User: Which surface of the target does this antibody Fv cover? The target is a TfoX C-terminal domain-containing protein from unclassified Bacteroidota.

Target sequence: MGKLLHLPNIGQELEKKLLAAGIDSPERLREKGSRNAFVKIKTIDSSANFDMLLSLEGAVQGLLSDELEIQTTSELKEFMEIFNQ

Starting Fv: VH: EVQLQESGPSLVKPSQTLSLTCSVTGDSVTRLIWSWIRKFPGNKLEYMGYIRRNGSTDYHPSLKSRISITRDTSKNQYYLQLNSVTTEDTATYYCARGPIGYWGQGTSVTVSS VL: DIVLTQSPATLSVTPGDSVSLSCRASQSVDEFLHWYQQKSHESPRLLIKYASTLLSGIPSRFSGSGSGTDFTLSINSVETEDFGMYFCQQTQQFPLTFGGGTKLEIK

Advisor: The modelled site spans two helical stretches and the C-terminal tail, although the starting design has no reliable pose. All structures and outcomes here come from computation, with nothing measured experimentally. Binder residues are marked HC (heavy chain) or LC (light chain), unmarked residues are the target's, and each chain is numbered sequentially.

User: What does LC F32M, in CDR-L1, do?

Advisor: Without a starting pose, LC Phe32 has no contacts to assign. Computed binding goes up, and this design becomes the parent sequence. LC Met32 lies against Arg35, Asn36 and Val39, where a flexible hydrophobic chain may fit more easily than a rigid ring.

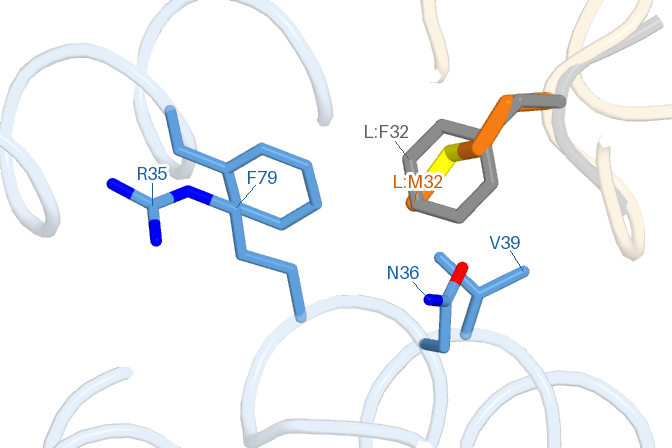
LC F32M near Arg35, Asn36, Val39 and Phe79, with the old side chain gray, the new one orange and target residues blue. Each close-up shows one of several predicted models, with close polar atoms joined by dashes; the discussion ignores those that don't recur across predictions.

User: What about LC D30S, in the same loop?

Advisor: LC Asp30 forms a salt bridge with Lys32 and hydrogen-bonds to Asn36. With serine, computed binding goes down sharply. No dependable pose remains, probably because the charge pairing with Lys32 is gone.

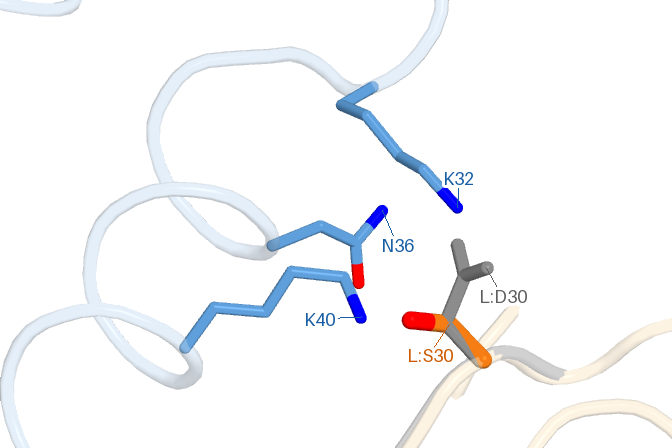
LC D30S overlaid on the parent pose, near Lys32, Asn36 and Lys40.

User: And LC E31D next door?

Advisor: LC Glu31 rests against Lys40 and pairs with its charge. The mutation sends computed binding far down and leaves the pose uncertain. Aspartate keeps the charge but is one carbon shorter, so reach seems to matter.

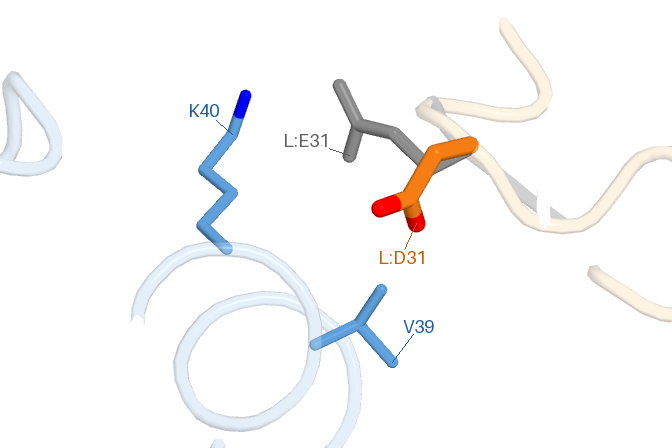
LC E31D overlaid on the parent pose, near Val39 and Lys40.

User: How do LC D30F and LC M32N fare together?

Advisor: LC Asp30 engages Lys32 and Asn36, while LC Met32 covers Arg35, Asn36 and Val39. Computed binding goes down steeply, with no settled pose. Losing the charge, losing hydrophobic packing, or both could be responsible.

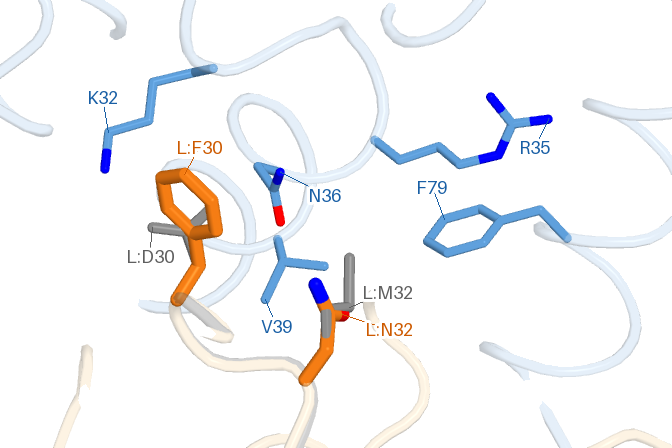
LC D30F and LC M32N overlaid on the parent pose, near Lys32, Arg35, Asn36 and Val39.

User: What happens with HC R53S, in CDR-H2?

Advisor: HC Arg53 forms salt bridges with Glu78 and Glu81, and also meets Glu78 through packing and a backbone hydrogen bond. Computed binding goes up, so serine enters the parent sequence. HC Ser53 makes just a hydrogen bond to Glu78, and the contacts do not explain the gain.

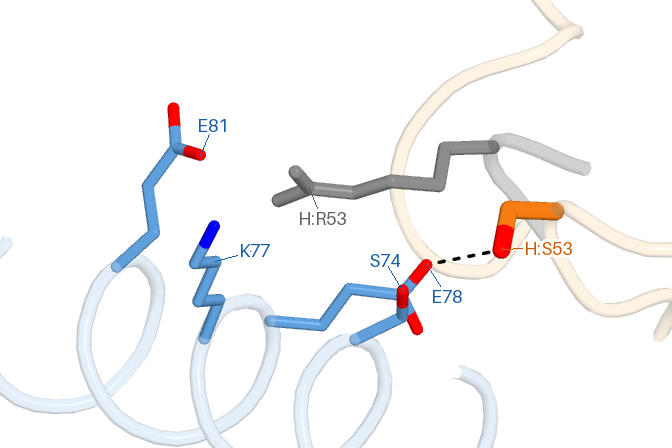
HC R53S near Ser74, Lys77, Glu78 and Glu81.

User: What comes of HC G98N with LC D30E?

Advisor: HC Gly98, in CDR-H3, only grazes Ile82, and LC Asp30 pairs with Lys32 and leans on Asn36. Together the mutations take computed binding up, and both are kept. HC Asn98 packs against Ile82 and hydrogen-bonds to Gln85, while LC Glu30 preserves the aspartate's contacts.

Nearby, HC Ile33 gains packing on Glu78 and Ile82. HC Ile100 leaves Ile82, and the hydrogen bonds from HC Ser53 to Glu78 and HC Arg97 to Gln85 disappear. Asparagine may fill space that glycine leaves empty, but neither mutation can be credited alone.

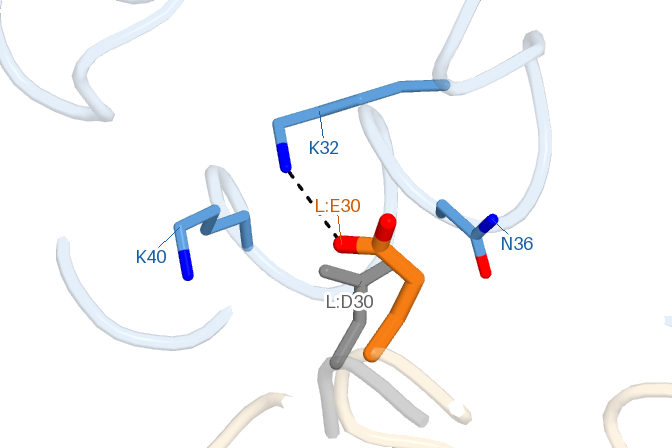
LC D30E near Lys32, Asn36 and Lys40.

User: What does LC Q92K do in CDR-L3?

Advisor: LC Gln92 just brushes Asn36. There is a large drop in computed binding. Lysine brushes Asn36 too, while HC Ile33 loses its packing on Ile82. Added positive charge may be unwelcome near this basic helix, though the local contacts show no clear cause.

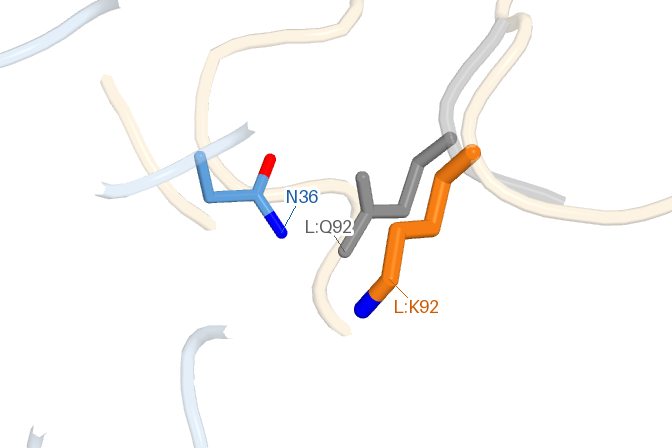
LC Q92K near Asn36.

User: How about LC M32H with LC K49L?

Advisor: LC Met32 now touches Phe79 as well as Arg35, Asn36 and Val39. LC Lys49, a framework residue, hydrogen-bonds to the backbone of Phe83 and Gln85. Computed binding goes down heavily, and no pose can be trusted. Leucine cannot donate those bonds and histidine may suit the hydrophobic patch poorly, but their effects cannot be separated.

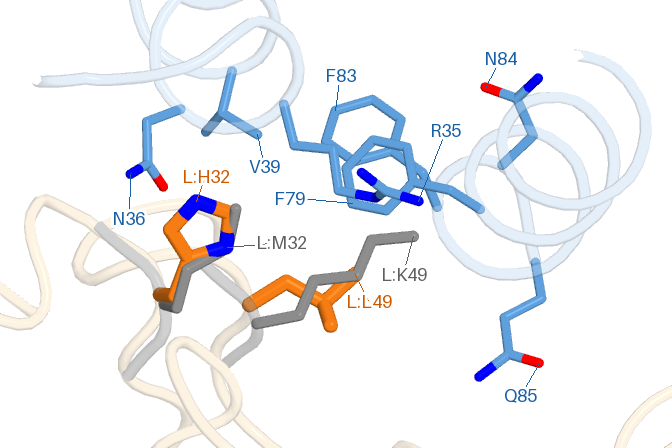
LC M32H and LC K49L overlaid on the parent pose, near Val39, Phe79, Phe83 and Gln85.

User: And HC R31H, in CDR-H1?

Advisor: HC Arg31 makes a salt bridge with Glu81. Computed binding holds about level, and the parent sequence keeps arginine. Histidine hydrogen-bonds to Glu81, which suggests that a polar partner can stand in for a full charge.

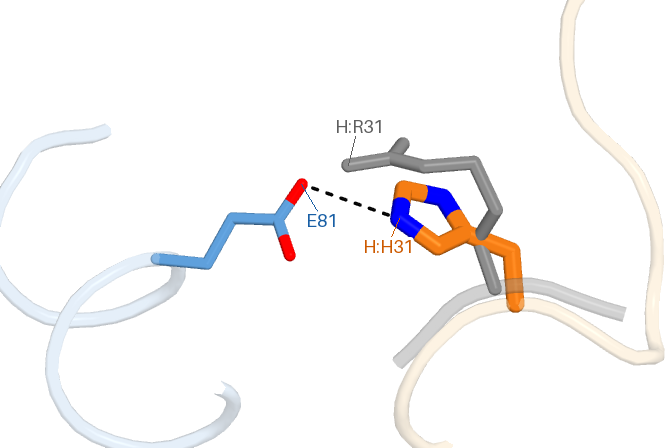
HC R31H near Glu81.

User: What is the effect of HC I100F?

Advisor: HC Ile100, in CDR-H3, hydrogen-bonds to Gln85 through its backbone. Phenylalanine brings computed binding a long way down, without a credible pose. A backbone bond could survive the swap, so the larger ring may be crowding the loop out of position.

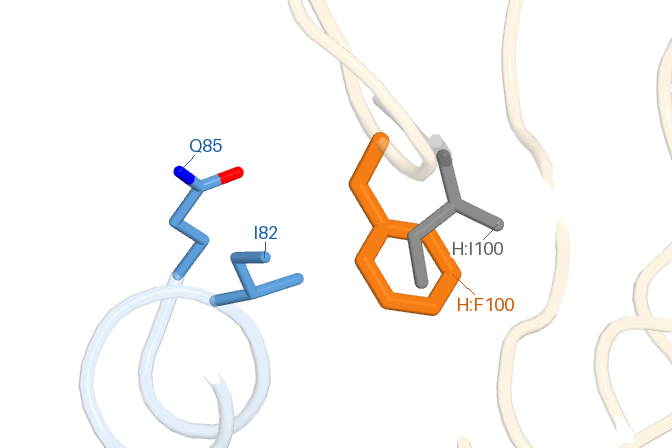
HC I100F near Ile82 and Gln85.

User: What about HC R31L?

Advisor: This again replaces the arginine paired with Glu81. Computed binding goes down markedly, and the pose becomes unreliable. Unlike arginine or histidine, leucine offers the carboxylate neither a charge nor a hydrogen bond, which is the likely problem.

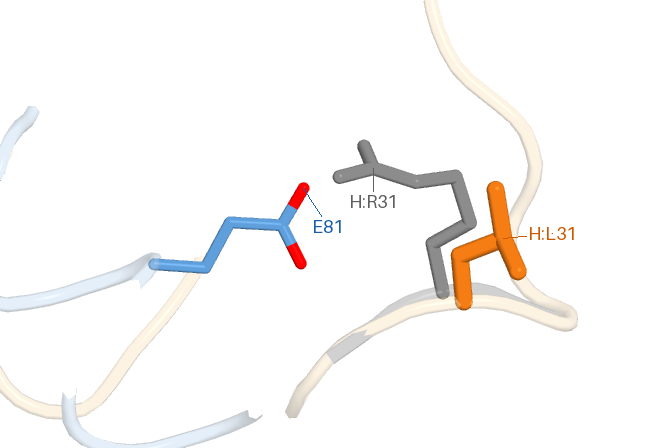
HC R31L overlaid on the parent pose, near Glu81.

User: How does the design with HC L32S and HC R97S do?

Advisor: HC Leu32 packs against Glu78, Glu81 and Ile82, whereas HC Arg97 only skims Gln85. Down goes computed binding, by a wide margin. HC Ser32 hardly reaches Glu81, HC Ser97 makes no lasting contact, and HC Ile100 replaces HC Ile33 against Ile82. Losing the leucine's packing is a plausible cause, though it is not isolated.

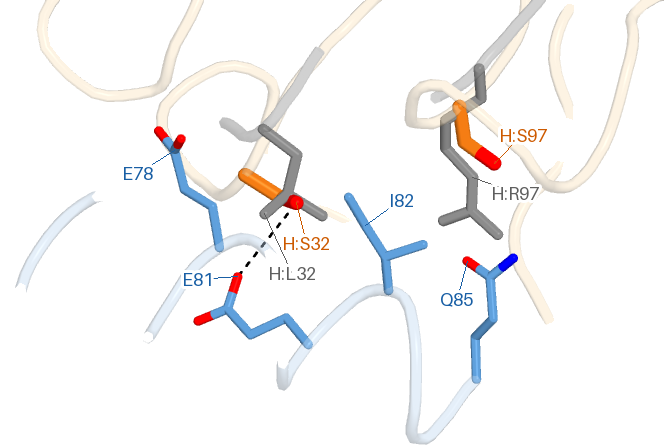
HC L32S and HC R97S near Glu78, Glu81, Ile82 and Gln85.

User: And LC K49R?

Advisor: LC Lys49 bonds to the backbone of Phe83 and Gln85. With arginine, computed binding goes far down and no firm pose emerges. The charge is retained, so the broad guanidinium group probably fits badly where lysine's compact amine sits.

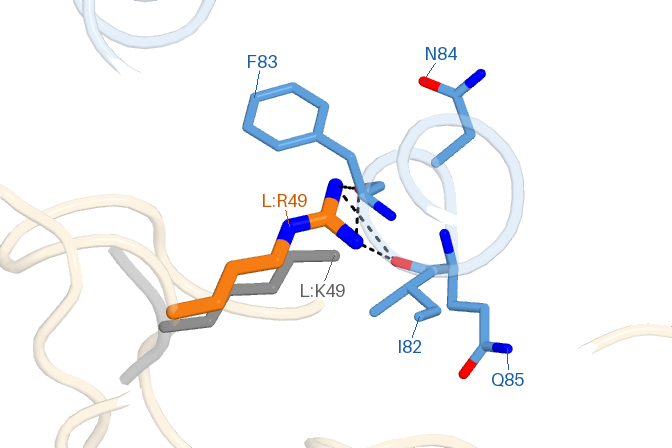
LC K49R near Phe83, Asn84 and Gln85.

User: What do HC R97K and LC L55F do together?

Advisor: HC Arg97 has only a glancing contact with Gln85, and LC Leu55, in CDR-L2, has no consistent target contact. Computed binding goes up, and both mutations join the parent sequence. LC Phe55 packs against Gln85, HC Lys97 still only skims it, and HC Leu32 loses Ile82. The ring's extra reach may help, but the lysine could contribute too.

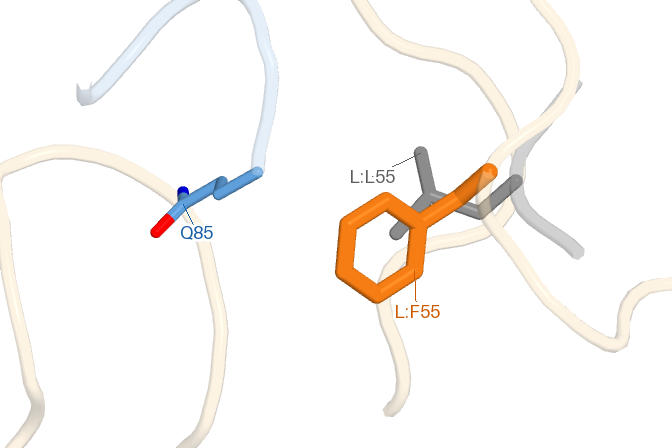
LC L55F near Gln85.

User: What happens with LC Y50I, also in CDR-L2?

Advisor: LC Tyr50 lies across Val39 and Phe83. The mutation takes computed binding down. Isoleucine keeps only Phe83, although HC Arg52 gains a salt bridge to Glu78, HC Ser53 hydrogen-bonds to Glu78, and LC Glu30 packs on Lys32. Those gains apparently do not make up for a ring spanning both helices.

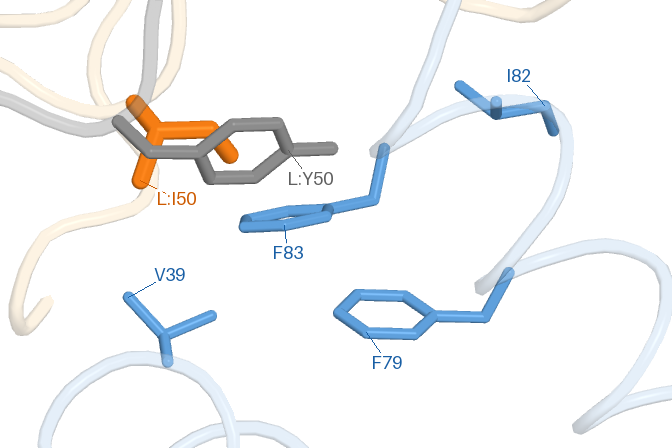
LC Y50I near Val39, Phe79, Ile82 and Phe83.

User: And HC G101L with LC K49T?

Advisor: HC Gly101, in CDR-H3, scarcely meets Gln85, while LC Lys49 holds the backbone of Phe83 and Gln85. Computed binding goes down greatly, leaving no convincing pose. Threonine is probably too short for those bonds, and leucine may crowd the tail. Either could account for the loss.

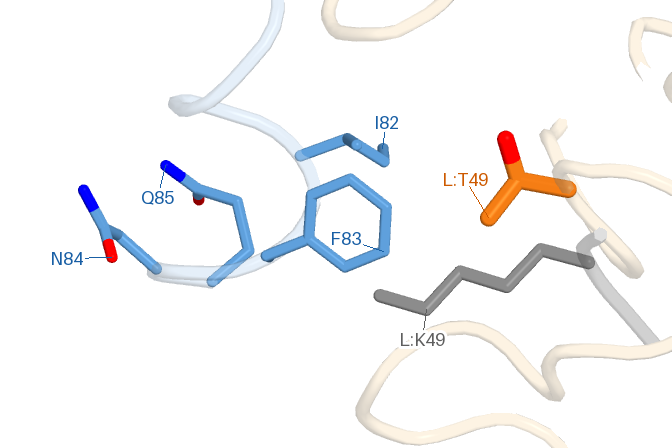
LC K49T overlaid on the parent pose, near Phe83, Asn84 and Gln85.

User: Which design comes out best overall?

Advisor: The one carrying HC R53S, HC R97K, HC G98N, LC D30E, LC F32M and LC L55F. Its computed binding is far above the start, and its interface is predicted with confidence.

Final Fv: VH: EVQLQESGPSLVKPSQTLSLTCSVTGDSVTRLIWSWIRKFPGNKLEYMGYIRSNGSTDYHPSLKSRISITRDTSKNQYYLQLNSVTTEDTATYYCAKNPIGYWGQGTSVTVSS VL: DIVLTQSPATLSVTPGDSVSLSCRASQSVEEMLHWYQQKSHESPRLLIKYASTLFSGIPSRFSGSGSGTDFTLSINSVETEDFGMYFCQQTQQFPLTFGGGTKLEIK

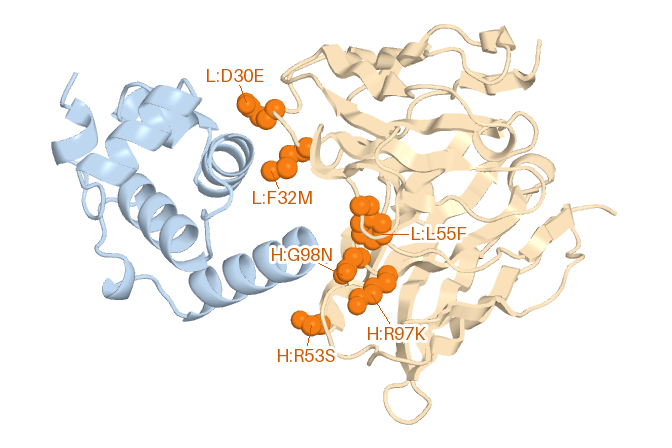
The whole final complex, with the target pale blue, the binder pale orange and side chains that differ from the start as orange spheres.

User: So what does this target want from a binder?

Advisor: Against Lys32 and Lys40, the predictions favor acidic side chains at LC 30 and LC 31, with glutamate's length at the latter. Around Val39, Phe79 and Phe83, they favor methionine at LC 32 and tyrosine at LC 50.

Along the other helix, HC Leu32 and HC Ile33 cover Glu78, Glu81 and Ile82, and Glu81 prefers a hydrogen-bond donor at HC 31. Serine is favored over arginine at HC 53. The tail is held by hydrogen bonds from LC Lys49, HC Asn98 and the HC Ile100 backbone, with LC Phe55 packed against Gln85.

The predictions argue against removing the acids, shortening LC Glu31, or placing leucine at HC 31, phenylalanine at HC 100 or lysine at LC 92. They also favor leaving LC Lys49 alone, since even arginine is a poor substitute.